# Reading the interface of a CyaY minibinder

The starting design is an 85-residue minibinder that lays two helices across a sheet of its target, the iron-sulfur cluster assembly protein CyaY from unclassified Burkholderiales. All structures and binding outcomes here come from computation, with nothing measured experimentally.

Target: MSETQFLHRVEETLVRIEAALDEAGVDADCSRSGHVLTIELENGAQIVVNAQAPTRQIWVASRSSGAMHFDADADRWIDRRSGAELFESLSRVVTALRGAETHLLG

Starting design: SEEEEEEEERELRYEMRIMRRVIRQIIALRNARRRRGPSPATDEQMRSLVKFARAHLDAIEESFPGNPEARRFVRAMREIVRRLA

The predicted pose of the binder on its target:
Amino acid sequence: MSETQFLHRVEETLVRIEAALDEAGVDADCSRSGHVLTIELENGAQIVVNAQAPTRQIWVASRSSGAMHFDADADRWIDRRSGAELFESLSRVVTALRGAETHLLG
Amino acid sequence: SEEEEEEEERELRYEMRIMRRVIRQIIALRNARRRRGPSPATDEQMRSLVKFARAHLDAIEESFPGNPEARRFVRAMREIVRRLA
Repeated sequence: MSETQFLHRVEETLVRIEAALDEAGVDADCSRSGHVLTIELENGAQIVVNAQAPTRQIWVASRSSGAMHFDADADRWIDRRSGAELFESLSRVVTALRGAETHLLG
Repeated sequence: SEEEEEEEERELRYEMRIMRRVIRQIIALRNARRRRGPSPATDEQMRSLVKFARAHLDAIEESFPGNPEARRFVRAMREIVRRLA
């Protein structure tokens, strides 16, 4: 995957994350700077999504969820350590941070 | 076991490499700000990367509980991020 292809997929993915949050009814403030997406939940908890072109990865960090690193796999993003898909992982993180069951659809 | 310890050490070193890359990105933005003066775009990028760095250090601390190398690394990196921010 070229850097250009990677960054194009990242842009689509970040847009889809914001849409998924809206569709799930999550009250979150999202901000973008380059390829960094910051999601601030209504209780002040933050999830930071960062694209890393040198590794062709999406990185996700939040205060209580541990570090997650996703590689492109076909039309999905997969954490090779856990086998989890990006939106599945984000659903778990948002659920844990909000204390309410949340399903983000990719 | 020895295999579990070796895997944990490999994972920690990987996370440390990632953190060092983030620090270099923050330094590059700070240097650009000093050279060209502040701008809204550069300031916003800096704030976002600092937020990511802090969240990533929290994640490392939680992923490697009881690991003294991870604790020392996180403490040192938090200080560096504080000074750069």

On binder helix 1, I18 and V22 rest on target W59, while E11, Y14 and E15 make polar contacts among target Q57, H69 and R81. Helix 2 runs from target S33 to A67, with the binder's F52 against target V48, N50, W59 and A61. Each candidate makes substitutions in the current lead, the best design so far, and is compared with it.

## Candidate 1

Q: What does E15→Q do on helix 1?

A: Predicted binding is weaker. E15 forms a salt bridge with target R81 and a hydrogen bond to target H69. Neutral glutamine cannot keep the charge pairing, a plausible cause, though the candidate has no reliable pose.

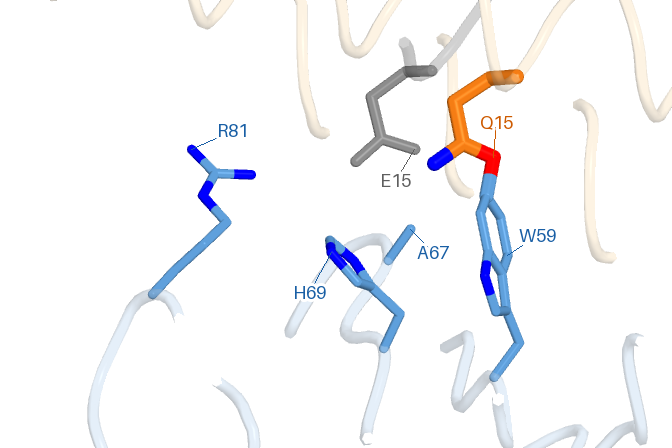
Binder E15→Q near target H69 and R81, with the old side chain gray, the new one orange and target residues blue. Each close-up shows one of several predicted models, with close polar atoms joined by dashes; the discussion ignores those that don't recur across predictions.

## Candidate 2

Q: How does I18→W/S63→H, spanning both helices, fare?

A: Predicted binding is about the same, so the lead stays. Tryptophan covers target W59 and H69, as isoleucine does, and H63 reaches target S65. Binder E11 and E15 lose their respective bonds to target R81 and H69, perhaps offsetting any added packing.

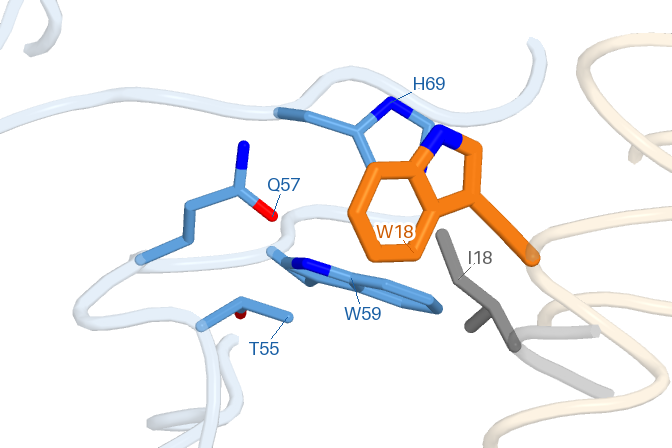
Binder I18→W beside target Q57, W59 and H69.

## Candidate 3

Q: What follows from A55→H on helix 2?

A: The substitution leaves predicted binding weaker. Alanine sits against target A61, where a histidine ring may be too bulky or polar. The new pose is too uncertain to confirm this.

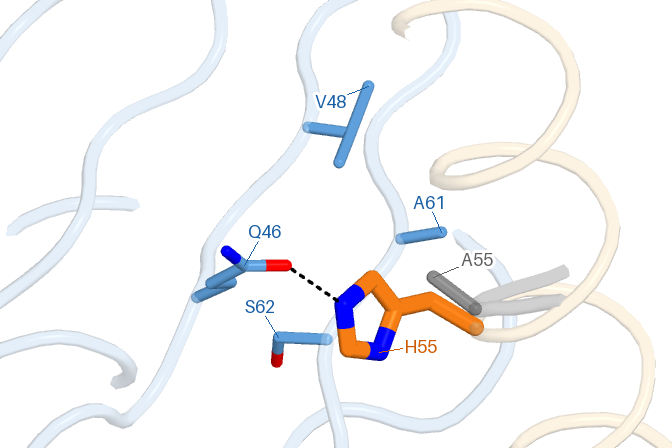
Binder A55→H near target V48, A61 and S62.

## Candidate 4

Q: What about D58→I/A59→V, further along helix 2?

A: This pair has weaker predicted binding and no dependable pose. In the lead, D58 has no steady partner and A59 lies against target G66 and A67. Valine might crowd that close approach, but either substitution could be responsible.

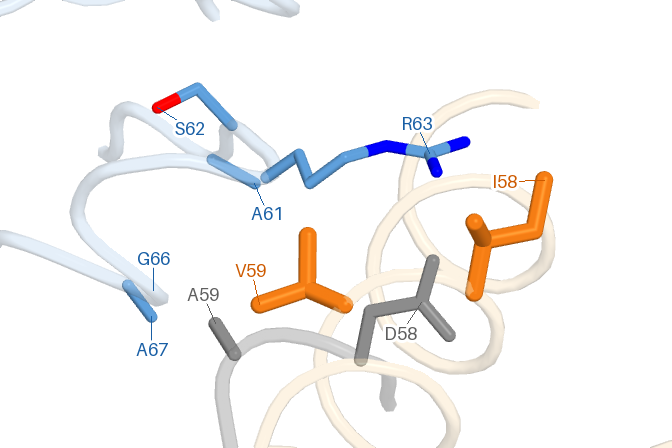
Binder D58→I/A59→V near target R63, G66 and A67.

## Candidate 5

Q: How does E44→W/S63→R, toward opposite ends of helix 2, compare?

A: Predicted binding comes out weaker. E44 rests on target S33, and binder S63 only grazes target G66. Both replacements add bulk, but without a trustworthy pose the cause is unclear.

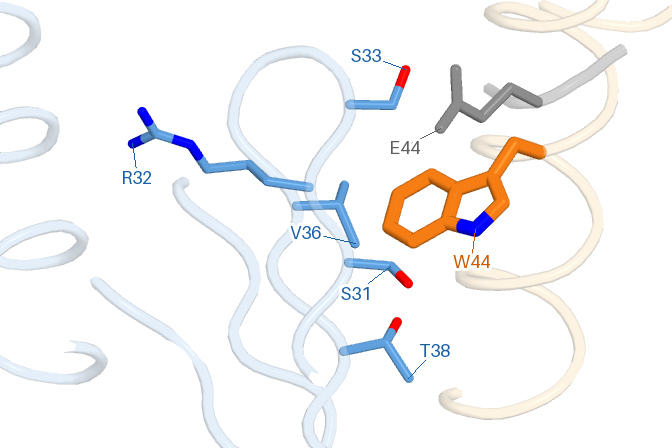
Binder E44→W near target R32, S33 and V36.

## Candidate 6

Q: What is the effect of A41→H/A55→Q on helix 2?

A: Binding is predicted to be weaker, and the pose is uncertain. A41 hardly meets target S33, whereas A55 contacts target A61. As with histidine, a larger polar residue may fit poorly at 55, although A41→H could contribute.

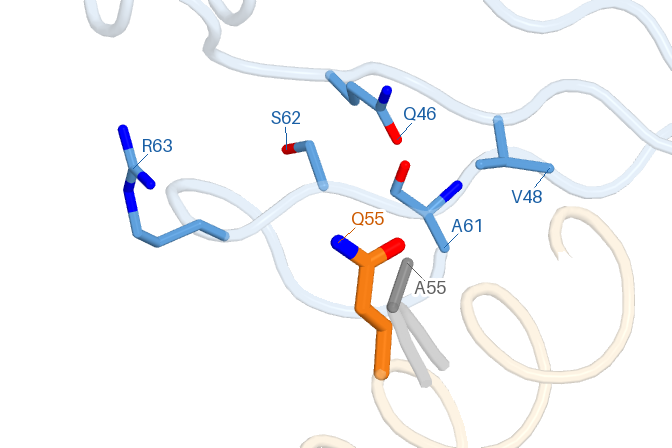
Binder A55→Q near target V48, A61 and R63.

## Candidate 7

Q: What happens when E44→D/L49→G shortens side chains on helix 2?

A: Predicted binding hardly changes, and the lead stays. E44 touches target S33, while L49 only brushes target V36 and N50. Neither seems decisive here, though the candidate cannot be placed with confidence.

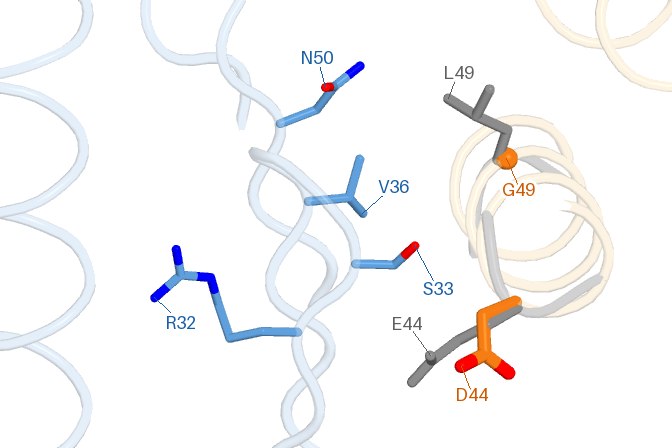
Binder E44→D/L49→G, laid onto the earlier design's pose, near target S33, V36 and N50.

## Candidate 8

Q: How does Q25→E/S48→G, one substitution per helix, turn out?

A: Predicted binding is stronger, making this the current lead. Position 25 still only skims target Q52, and glycine gives up most of serine's contact with target V36. Binder Q45 shifts its hydrogen bond from target S33 to the H35 backbone, while binder A55 and D58 gain packing on target V48 and R63, respectively. Losing the serine may let helix 2 resettle, but neither substitution is tested alone.

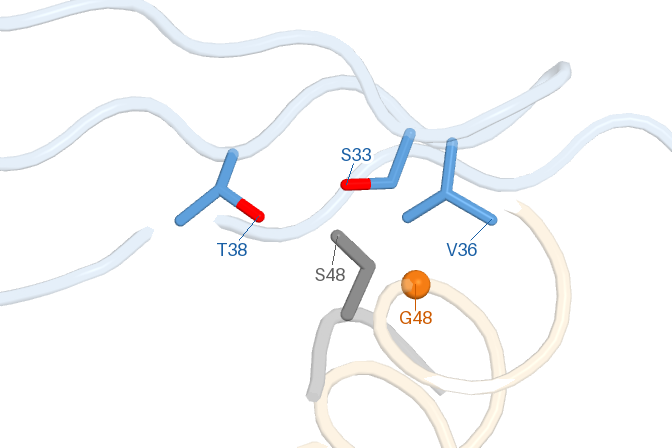
Binder S48→G facing target S33, V36 and T38.

## Candidate 9

Q: What does A55→V/E62→D do on helix 2?

A: The pair gives stronger predicted binding and is carried forward. Position 55 moves from target V48 to A61 and S62, where compact, nonpolar valine may fit better than histidine or glutamine. D62 forms a salt bridge with target R63, which the longer glutamate scarcely contacts. On helix 1, Y14 replaces E15 in bonding to target H69, and R21 meets target W59. Either substitution may account for the gain.

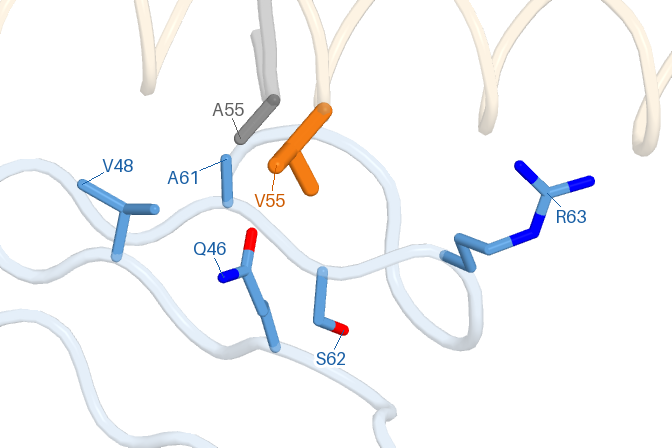
Binder A55→V against target A61, S62 and R63.

## Candidate 10

Q: How does R21→K/H56→R, across both helices, compare?

A: Predicted binding is weaker. Lysine keeps R21's contact with target W59. R56 retains histidine's contact with target A67, adds target A61 and hydrogen-bonds to the target's G66 backbone, while binder K51 leaves target V48. The contacts do not clearly explain the decline.

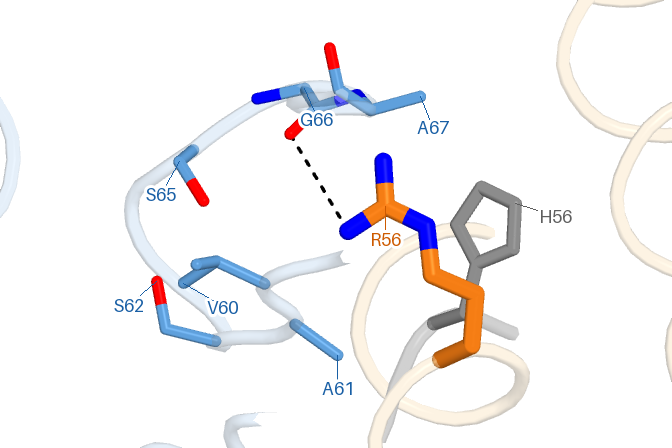
Binder H56→R near target A61, G66 and A67.

## Candidate 11

Q: What comes of E25→V/F52→A, on helices 1 and 2?

A: Far weaker binding is predicted, with no reliable pose. E25 only grazes target Q52 and P54, but the binder's F52 covers target V48, W59, V60 and A61. Removing that central ring is the likelier cause, although it is not isolated.

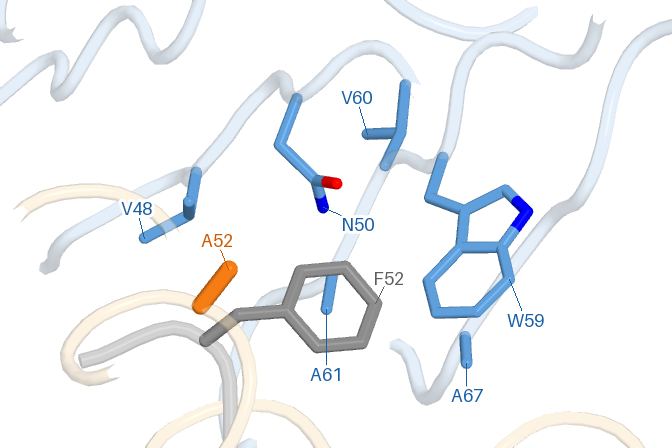
Binder F52→A over target V48, W59, V60 and A61.

## Candidate 12

Q: What does the charge reversal E25→R do on helix 1?

A: Predicted binding becomes far stronger, and this is the new lead. Where glutamate makes only glancing contact, arginine hydrogen-bonds to target Q52 and lies against target P54. Its reach and donor groups probably suit this spot. Binder Q45 also bonds to target Q52, binder L49 meets target W59 and binder K51 bonds to target T38, though the Y14 bond to target H69 goes.

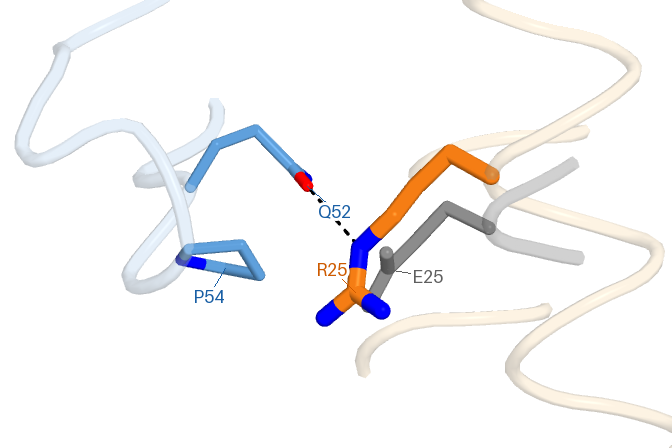
Binder E25→R beside target Q52 and P54.

## Candidate 13

Q: How does E44→L fare on helix 2?

A: Predicted binding is far weaker. Leucine still touches target S33, but binder Q45 loses its hydrogen bonds to target N50 and Q52. A bulky hydrophobic group may sit badly at this polar edge and disturb the helix's placement.

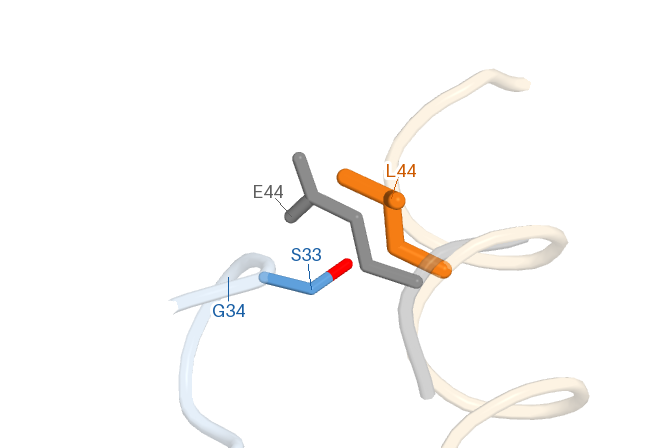
Binder E44→L next to target S33 and G34.

## Candidate 14

Q: And E44→A at the same position?

A: Predicted binding is essentially level, so E44 stays. Alanine keeps the contact with target S33, although binder K51 loses its bond to target T38. The charge appears dispensable, suggesting that leucine's problem is its hydrophobic bulk.

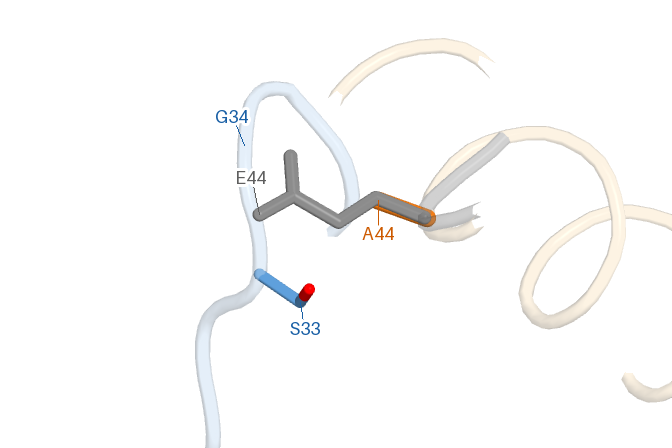
Binder E44→A next to target S33 and G34.

## Candidate 15

Q: What does I18→F do on helix 1?

A: Stronger predicted binding makes this the current lead. Isoleucine by now contacts only target H69, whereas phenylalanine spans target W59, A67, M68 and H69. Binder Y14 and E15 gain hydrogen bonds to the target's A67 backbone. A flat ring seems to suit this patch, though the larger tryptophan, tried with S63→H on an earlier lead, brings no gain.

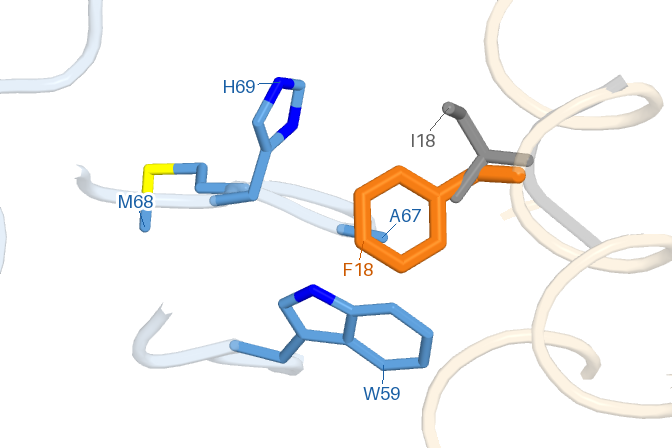
Binder I18→F against target W59, A67, M68 and H69.

## Candidate 16

Q: What results from M19→E/Q45→S, one on each helix?

A: Predicted binding is about unchanged, and the lead stays. Position 19 has no steady partner either way. Serine loses Q45's hydrogen bonds to target N50, Q52 and the A51 backbone, while binder V55 gains contact with target V48. Those bonds seem nonessential here, so their loss may not explain the E44→L result.

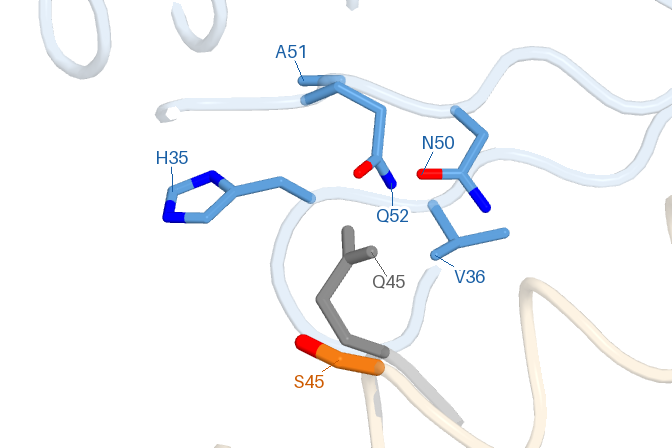
Binder Q45→S near target N50, A51 and Q52.

## The final design

The best design is candidate 15, carrying I18→F/Q25→R/S48→G/A55→V/E62→D relative to the start. Its predicted binding is far stronger than the starting design's, and its interface is modelled with confidence.

Final design: SEEEEEEEERELRYEMRFMRRVIRRIIALRNARRRRGPSPATDEQMRGLVKFARVHLDAIEDSFPGNPEARRFVRAMREIVRRLA

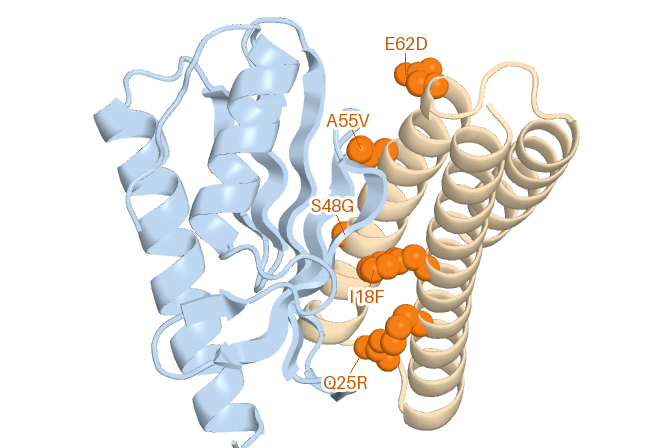
The final complex, with the target pale blue, the binder pale orange and side chains that differ from the start as orange spheres.

## What this target wants

The predictions favor aromatic packing around target W59, with phenylalanine at binder positions 18 and 52, supported by V22 and L49. At the rim, they favor arginine at 25, reaching target Q52 and P54, and an acid at 15. Glycine at 48, valine at 55 against target A61, and aspartate at 62 pairing with target R63 all belong to improved designs, though each arrives with another substitution.

The predictions argue against leucine at 44, where glutamate or alanine serves, and against larger polar residues at 55. With less certainty, because the evidence comes from paired substitutions, they also discourage branched hydrophobic residues at 58 and 59, the R21→K/H56→R combination, and removing the ring at 52.